# Editing a nanobody against a MoaD/ThiS family protein

Target, a MoaD/ThiS family protein from Gammaproteobacteria: MPKVKITSNLHRFFPILADDNLNLAGQSVSEVIQNIEKLAPGFTNYIMDERGAVRRHVVICIDEEFIVDRKNLSDKITEANTLYVFQALTGG

Starting binder, a nanobody (VHH): QVQLQESGGGLVQPGGSLRLSCAASGDTSRYIFMGWYRQSPGKQRELVATIGRKGSEEHVYSVKGRFTISRENAKNAWYLQMNSLKPEDTGVYYCHAVNRKMRISWGQGTQVTVSS

Predicted complex (target, then binder):
């Protein structure tokens, strides 16, 4: 299962995501994000807009590369990868 | 440990341009992405632009396409080119970098003032 790292500013809303050893199933960004949502209901409201696309101020990386498909989240993920989800803060 | 140093801020007239620079020193091998935030008076700090470490991908969160982010891997530096500046772009601009543990390193901030 790929590793998942979530921006720390979301940990106070979703404490379960603060685990340094968080691993979630999925072969695409979409699948991993859906499994994060199952673990932490409401997570996707912070990450996606009403059309299901990644919000402008959200950065998603597979290892050191930005994802390509911000609309359908189809980028492939392997068990050797780490998915990083970083949300830009709008406050201190 | 990483230190970030900004430069290039200043006073400029509306419609003018500025180029901000951020130089990283120390252990820079662990970044996954870097970029720029700004904080306008009385407002929250907001993301302006970000770019990946490998440089083959570029993410720009600019207002109306006026800003461009770039990087220079050989110098561990990244830049924000700001064109067609408006008074609402006034604020303190912070460079930042995010490592693989999702920790944020911040610069000290550089003032950008757009005033006629």
């Amino acid at each position: 299962m790929p590793k998942v790292k979530i921006t720390s500013n979301l940990h106070r809303f979703f404490p379960i995501l603060a685990d340094d050893n968080l691993n979630l199933a999925g072969q695409s960004v979409s699948e991993v994000i859906q499994n994060i949502e199952k673990l932490a209901p409401g997570f996707t409201n912070y990450i996606m807009d009403e059309r299901g696309a990644v919000r402008r101020h959200v950065v998603i990386c597979i290892d050191e590369e930005f994802i390509v498909d911000r609309k359908n989240l189809s980028d492939k993920i392997t068990e050797a990868n780490t998915l990083y989800v970083f949300q830009a803060l709008t406050g201190g | 440990q990483v230190q970030l140093q900004e430069s290039g801020g200043g006073l400029v007239q509306p419609g003018g341009s500025l180029r901000l620079s951020c130089a990283a020193s120390g252990d820079t091998s662990r970044y996954i992405f870097m970029g720029w935030y700004r904080q306008s008076p009385g407002k929250q700090r907001e993301l302006v632009a970000t770019i990946g470490r490998k440089g083959s991908e570029e993410h720009v969160y600019s207002v109306k396409g006026r800003f461009t982010i770039s990087r220079e891997n050989a110098k561990n530096a990244w830049y924000l080119q700001m064109n067609s500046l408006k008074p609402e772009d006034t604020g303190v601009y912070y460079c930042h970098a995010v490592n693989r543990k999702m920790r944020i390193s911040w610069g000290q901030g550089t003032q950008v003032t757009v005033s006629s």

The site combines hydrophobic strand residues of the target, including Val59, Tyr84 and Phe86, with a loop carrying acidic Glu64 and Glu65 beside Phe66. Numbering runs sequentially along each chain, rather than by an antibody scheme.

Every structure and effect on binding here comes from computation, not experiment. Each variant is built on, and compared with, the best design so far, called the parent sequence.

## H59W

The binder's His59, in CDR2, rests against the target's Phe66. What does H59W do to predicted affinity?

Result: Predicted affinity decreases. The model cannot place this variant reliably, so its contacts are unknown. Tryptophan's larger ring may be hard to accommodate here. The parent sequence stays.

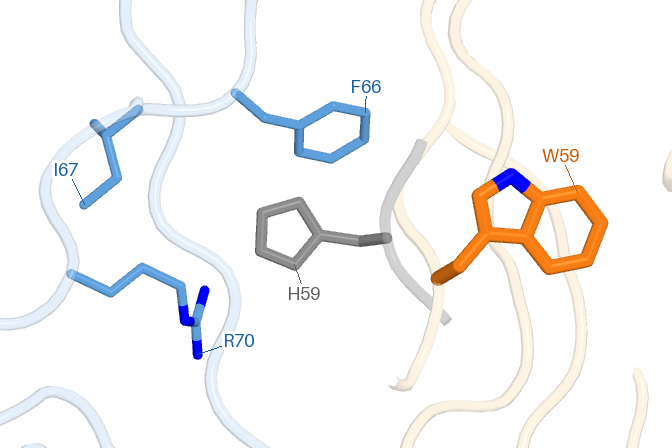
H59W near the target's Phe66, Ile67 and Arg70, with the old side chain gray, the new one orange and target residues blue. Only one of the repeated predictions is pictured each time, with dashes for its possible hydrogen bonds; the text counts only contacts that most of the models share.

## I32F, E57L and H59V

The binder's Ile32, in CDR1, lies against the target's Tyr84. In CDR2, Glu57 grazes the target's Glu65 and Phe66, and His59 meets Phe66. Is this variant a stronger or a weaker candidate?

Result: Weaker, the prediction suggests, and it is set aside. No dependable binding arrangement emerges. All three replacements are hydrophobic, but which one hurts is unclear.

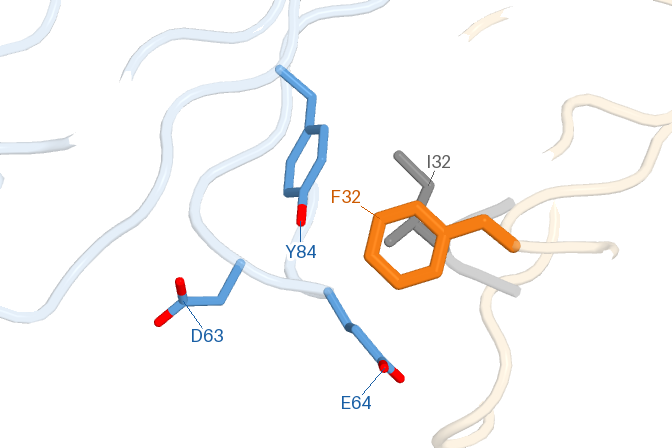
I32F with the target's Asp63, Glu64 and Tyr84.

## F33V, G52D and R100F

The binder's Phe33, in CDR1, covers the target's Val59, Cys61, Phe66 and Phe86, while Gly52 brushes Phe66. Its Arg100, in CDR3, forms a salt bridge with the target's Glu64 and touches Tyr84. Would these edits tighten or loosen the modelled grip?

Result: Loosen it, so none is kept. The variant's position on the target is uncertain. Shrinking a central hydrophobic side chain could cost packing, and aspartate could be repelled by the acidic loop.

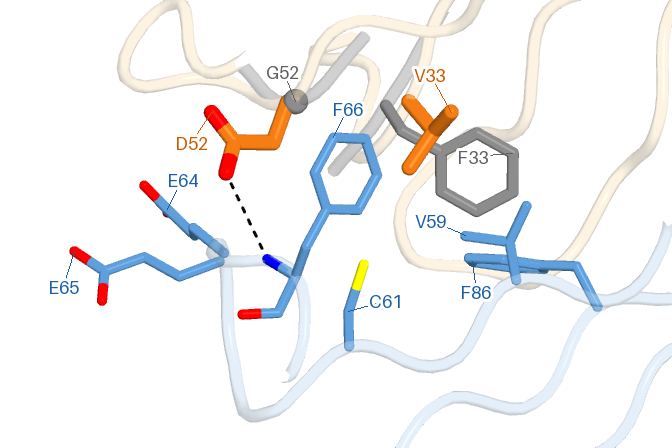
F33V and G52D with the target's Val59, Cys61, Glu64, Glu65, Phe66 and Phe86.

## G52A, E57T and H59D

In the binder's CDR2, Gly52 and Glu57 skim the target's Phe66, Glu57 also skims Glu65, and His59 leans on Phe66. Where does this variant land relative to the parent sequence?

Result: Far above it in predicted binding, and all three edits carry forward. The binder's Ala52 nestles against the target's Glu65 and Phe66, Thr57 only grazes Phe66, and Asp59 has no lasting contact. The binder's Lys54 gains a backbone-to-backbone hydrogen bond with the target's Glu64. A methyl group filling a gap and one less charge beside Glu65 may both help, though no edit is isolated.

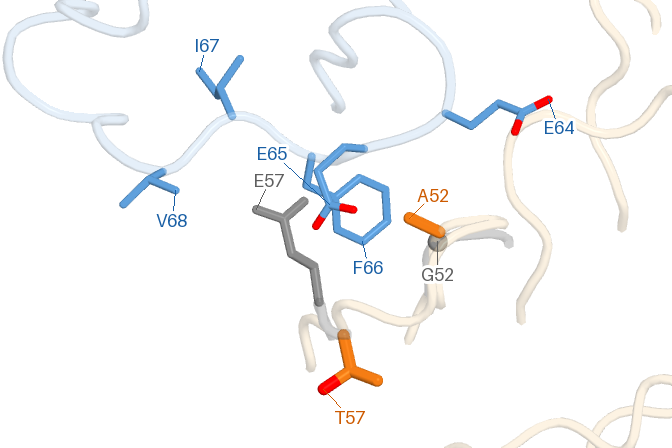
G52A and E57T beside the target's Glu64, Glu65 and Phe66.

## T50I, A52N and R53K

The binder's Thr50 and Ala52 sit against the target's Phe66, with Ala52 also meeting Glu65. Its Arg53 makes a salt bridge to the target's Glu64. If this variant were made, would it lose grip?

Result: Yes, its grip is predicted to loosen greatly, and the parent sequence stays. The binder's Ile50 reaches the target's Val59, Phe66 and Phe86, and Asn52 hydrogen-bonds to the Glu64 backbone. However, the binder's Lys53 hardly reaches Glu64, Lys54 loses its backbone bond there, and Phe33 leaves Val59. The larger residues at 50 and 52 may push CDR2 out of register.

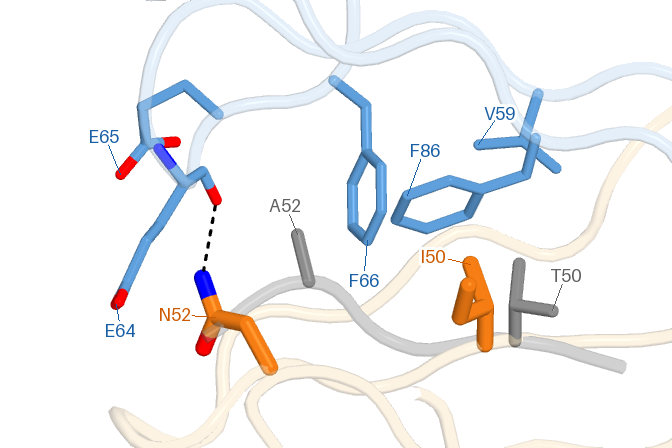
A52N and T50I with the target's Val59, Glu64, Glu65, Phe66 and Phe86.

## E58Y

The binder's Glu58, in CDR2, touches the target's Phe66 and forms a salt bridge with Arg70. Is E58Y favourable or unfavourable for binding?

Result: Favourable in the prediction, and it joins the parent sequence. The binder's Tyr58 lies against the target's Arg56, Phe66 and Arg70, hydrogen-bonding to Arg70 and the Arg56 backbone. The binder's Ser56 also gains a backbone hydrogen bond to the target's Glu65. A ring that packs and a hydroxyl that bonds apparently outweigh the lost salt bridge.

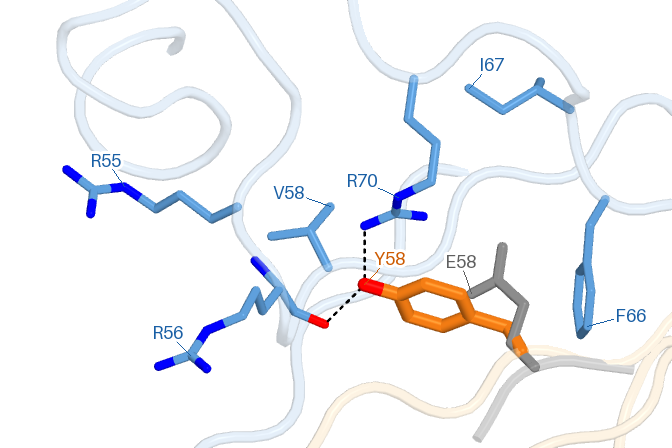
E58Y among the target's Arg56, Phe66 and Arg70.

## I51P, K54R and T57R

The binder's Ile51 and Thr57 lightly touch the target's Phe66, and Lys54 pairs backbones with the target's Glu64. How do these CDR2 edits affect predicted affinity?

Result: Predicted affinity decreases sharply, and the edits are dropped. The model finds no convincing placement. Proline lacks a backbone NH and could distort the strand leading into CDR2, though either arginine may contribute.

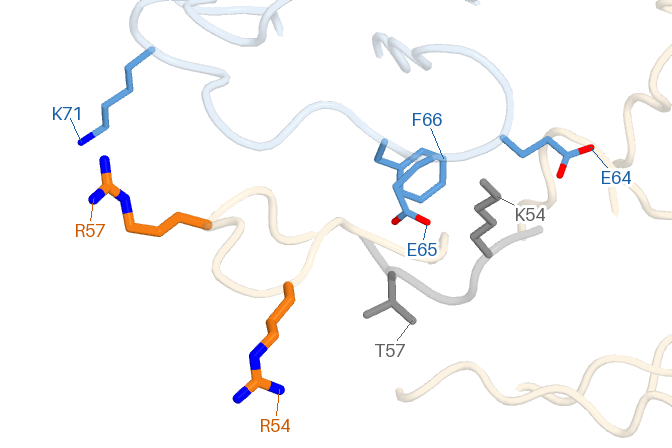
K54R and T57R, laid onto the parent sequence's pose, near the target's Glu64, Glu65, Phe66 and Lys71.

## K54G, M102L and I104E

The binder's Lys54 touches the target's Glu64 and bonds to its backbone. In CDR3, Met102 spans the target's Lys5, Thr7, Tyr84 and Phe86, and Ile104 meets Phe86. Do these edits make a stronger or a weaker candidate?

Result: Stronger, by the prediction, and all three are kept. The binder's Gly54 preserves the backbone bond, which needs no side chain. Its Leu102 fits against the target's Lys5, Ile6, Tyr84 and Phe86, while Glu104 and now His96 also touch Phe86. Better packing on these strands is plausible, but the credit cannot be divided.

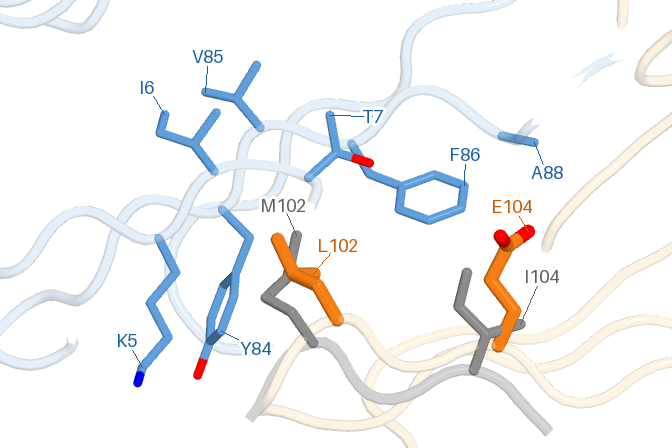
M102L and I104E with the target's Lys5, Ile6, Thr7, Tyr84 and Phe86.

## F33I, R53K and R100S

The binder's Phe33 contacts the target's Val59, Cys61, Phe66 and Phe86, and both Arg53 and Arg100 form salt bridges with the target's Glu64. Would these edits tighten or loosen the modelled grip?

Result: Neither, likely, so the parent sequence stays. The binder's Ile33 retains those contacts except Val59, and Lys53 maintains its bridge. Ser100 instead makes a backbone hydrogen bond to the target's Lys5. An aromatic ring at 33 seems dispensable, at least in this combination.

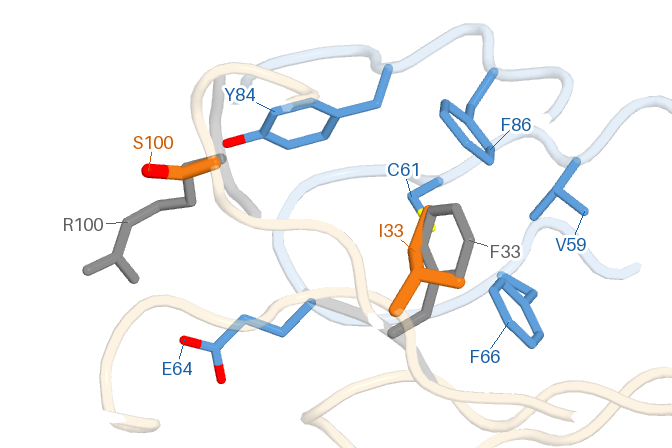
F33I and R100S with the target's Val59, Cys61, Glu64, Phe66, Tyr84 and Phe86.

## R30S, G54K and V98A

The binder's Arg30, in CDR1, has no stable partner. Its Gly54 bonds to the target's Glu64 backbone, and Val98, in CDR3, touches the target's Phe86. Where does this variant land against the parent sequence?

Result: On par in predicted binding, and it is not adopted. The binder's Ser30 makes no lasting contact, and both Ala98 and Leu102 lose Phe86. Meanwhile its Lys54 and Arg100 lean on the target's Glu64, and Leu47 reaches the target's Ala88. Gains and losses may cancel.

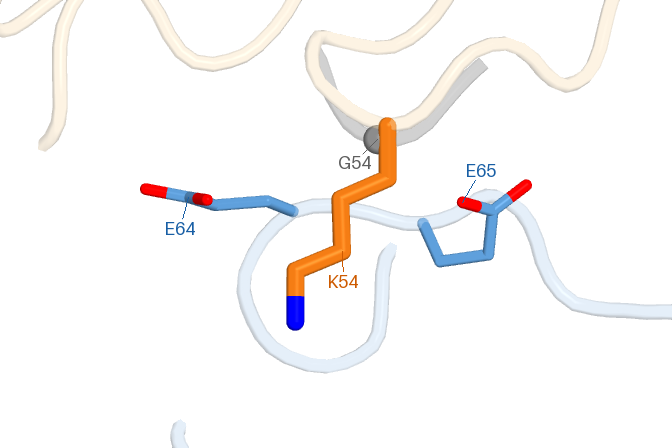
G54K beside the target's Glu64 and Glu65.

## R53K

The binder's Arg53 lies along the target's Glu64 and pairs with its charge. With this edit alone, would the binder lose grip?

Result: No, its predicted grip stays about the same, and the parent sequence is unchanged. Lysine keeps both the packing and the salt bridge, suggesting that either long, positive side chain serves. This also points toward T50I or A52N as the source of the earlier loss.

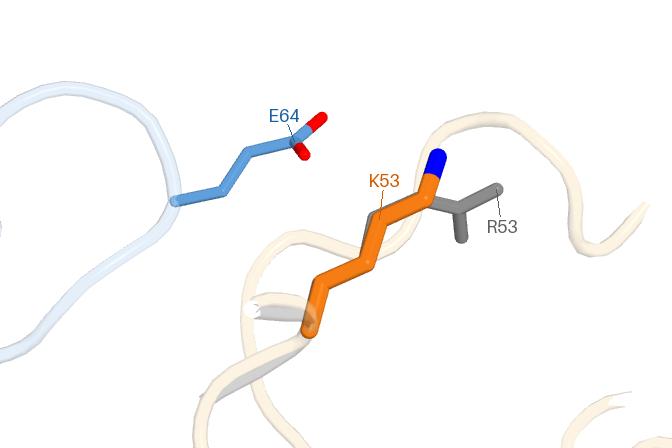
R53K with the target's Glu64.

## I51W, A52V and E104I

The binder's Ile51 grazes the target's Phe66, Ala52 sits against the target's Glu65 and Phe66, and Glu104 touches the target's Phe86. Are these edits favourable or unfavourable?

Result: Strongly unfavourable for predicted binding, so they are discarded. No trustworthy complex emerges. Earlier parent sequences had isoleucine at 104, so crowding by tryptophan or branched valine in CDR2 seems likelier to be responsible.

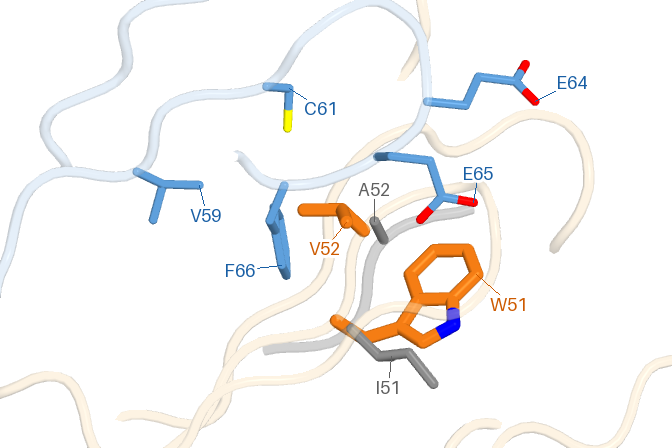
A52V and I51W, laid onto the parent sequence's pose, with the target's Val59, Cys61, Glu64, Glu65 and Phe66.

## R100K

The binder's Arg100 forms a salt bridge with the target's Glu64. What effect does R100K have on affinity?

Result: No discernible effect is predicted, and the parent sequence stays. The binder's Lys100 merely brushes the target's Lys5, Glu64 and Tyr84. The lost bridge appears to matter little, perhaps because the binder's Arg53 already pairs with Glu64.

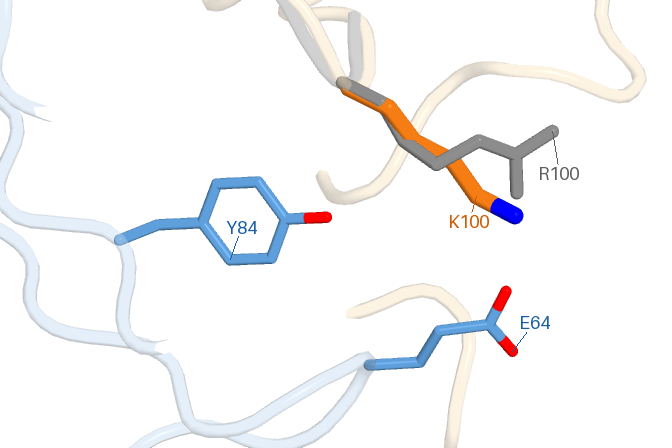
R100K near the target's Glu64 and Tyr84.

## R53K, D59H and N99D

The binder's Arg53 bridges to the target's Glu64, while its Asp59 and Asn99, the latter in CDR3, have no consistent target contacts. Would this variant be a stronger or a weaker candidate?

Result: Stronger, the prediction indicates, and it becomes the parent sequence. The binder's Lys53 keeps the bridge, His59 and Asp99 find no steady partners, and Phe33 loses the target's Cys61. These contacts do not explain the gain. Since R53K alone looks neutral, the other edits may act indirectly.

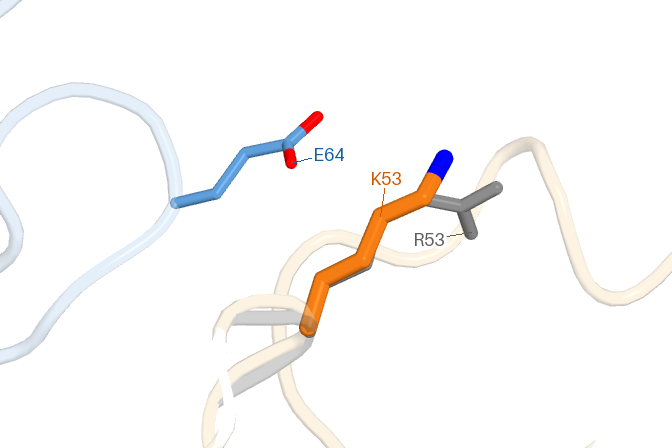
R53K beside the target's Glu64.

## G55D, S56R and Y58F

The binder's Gly55 skims the target's Glu64 and Glu65. Its Ser56 hydrogen-bonds to the target's Glu65 and the Phe66 backbone. Its Tyr58 rests on the target's Phe66 and Arg70 and bonds to the Arg56 backbone. Would these edits tighten or loosen the modelled grip?

Result: Loosen it greatly, and none is retained. The variant has no reliable placement. It removes hydrogen-bonding hydroxyls and puts an acid beside the target's glutamates, any of which could hurt.

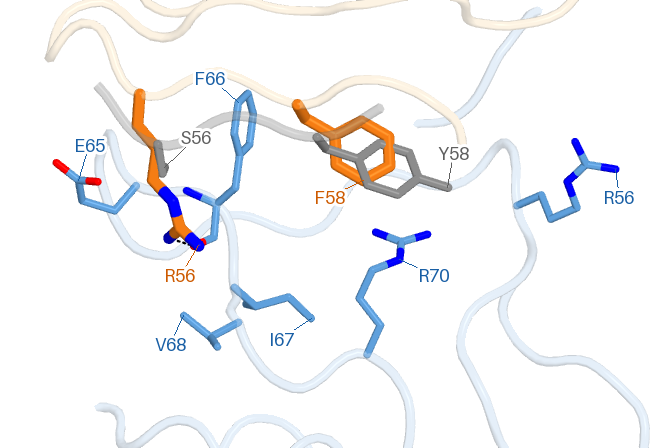
S56R and Y58F with the target's Arg56, Glu65, Phe66 and Arg70.

## K53Y, S56M and L102Y

The binder's Lys53 bridges to the target's Glu64, Ser56 bonds to the target's Glu65 and Phe66, and Leu102 contacts the target's Lys5, Ile6, Tyr84 and Phe86. Where does this variant land relative to the parent sequence?

Result: Far below it in predicted binding, so it is dropped. The model cannot settle on a complex. The lost charge, the lost serine hydroxyl and extra bulk at 102 are all possible causes.

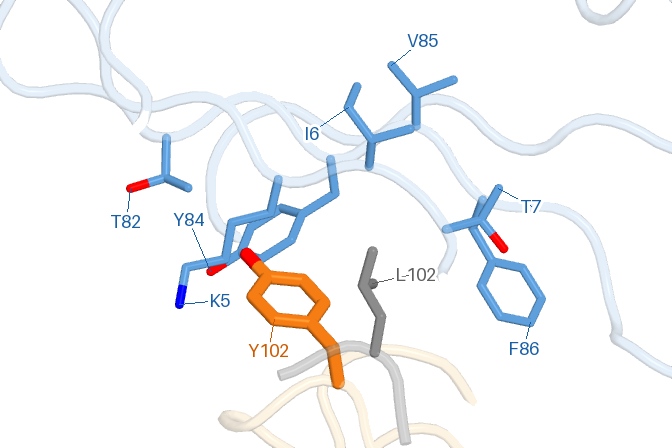
L102Y, laid onto the parent sequence's pose, with the target's Lys5, Ile6, Tyr84 and Phe86.

## F33W, G54V and E104V

The binder's Phe33 covers the target's Val59, Phe66 and Phe86, and Gly54 pairs backbones with the target's Glu64. Its Glu104 now touches the target's Phe86, Ala88 and Leu89, bonding to the Leu89 backbone. Would this variant lose grip?

Result: Yes, its predicted grip loosens markedly, and the parent sequence stays. Its contacts cannot be read with confidence. Tryptophan may overfill the hydrophobic patch, or valine may strain the CDR2 turn.

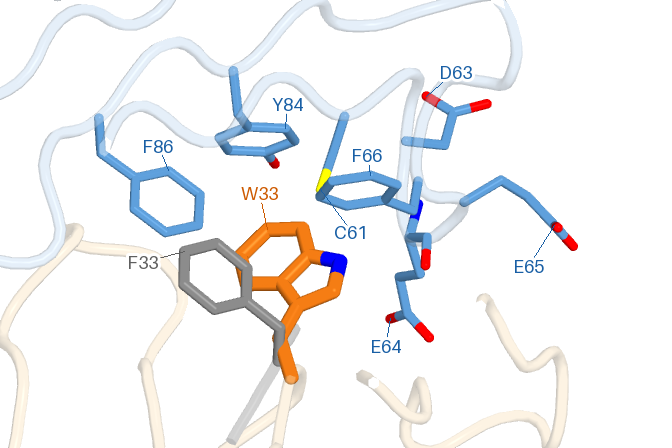
F33W among the target's Cys61, Phe66, Tyr84 and Phe86.

## K53T, G54K and R100H

The binder's Lys53 and Arg100 form salt bridges with the target's Glu64, and Gly54 bonds to its backbone. Are these edits favourable or unfavourable?

Result: Very unfavourable in the prediction, and they are left out. The binder's Thr53 scarcely reaches Glu64, His100 has no lasting contact, and Lys54 touches Glu64 without the backbone bond. Its Ser56 also loses the backbone bond to the target's Glu65. Earlier variants tolerate lysine at 54 or a lost bridge at 100, so losing the charge at 53, or both bridges together, is the likelier cause.

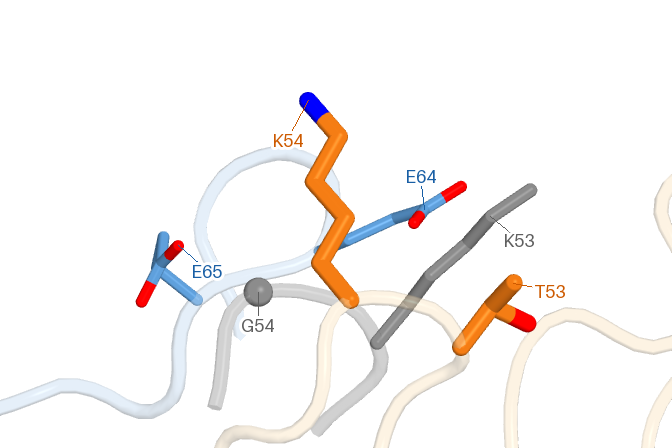
G54K and K53T beside the target's Glu64 and Glu65.

## The final design

The best design overall is the R53K, D59H and N99D variant: QVQLQESGGGLVQPGGSLRLSCAASGDTSRYIFMGWYRQSPGKQRELVATIAKGGSTYHVYSVKGRFTISRENAKNAWYLQMNSLKPEDTGVYYCHAVDRKLRESWGQGTQVTVSS

It differs from the start by G52A, R53K, K54G, E57T, E58Y, N99D, M102L and I104E, with position 59 back to histidine. Its predicted binding is far better, and its interface is modelled with confidence.

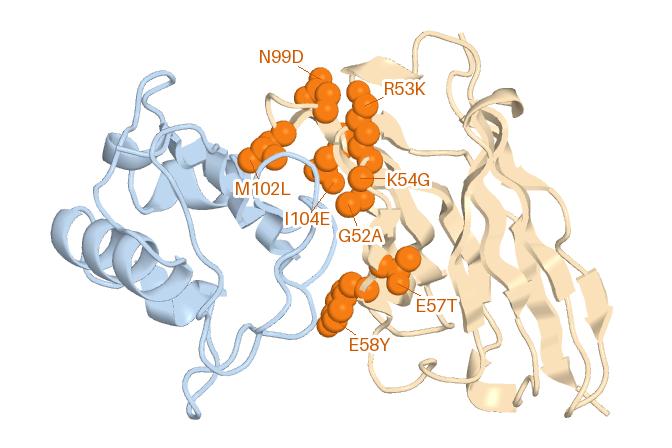
The final complex, target pale blue and binder pale orange, with side chains that differ from the start as orange spheres.

## What this target wants

Along the target's loop from Glu64 to Phe66, the predictions favour a close-fitting CDR2. That means alanine at binder position 52, lysine or arginine at 53, a backbone hydrogen bond from 54, and a small hydrogen-bonding serine at 56. Tyrosine at 58, reaching the target's Arg56, Phe66 and Arg70, is the one gain traced to a single edit.

On the target's strands, the predictions favour moderately sized hydrophobic side chains: phenylalanine or isoleucine at binder position 33, and leucine at 102 against the target's Tyr84 and Phe86. Glutamate suits 104, where it can bond to the target's Leu89 backbone. The salt bridge from binder position 100 looks optional while 53 keeps its own.

The predictions disfavour tryptophan at binder position 59. On the weaker evidence of combined edits, they also argue against tryptophan at 33, proline or tryptophan at 51, anything larger than alanine at 52, long side chains at 56, and leaving the target's Glu64 without a salt bridge.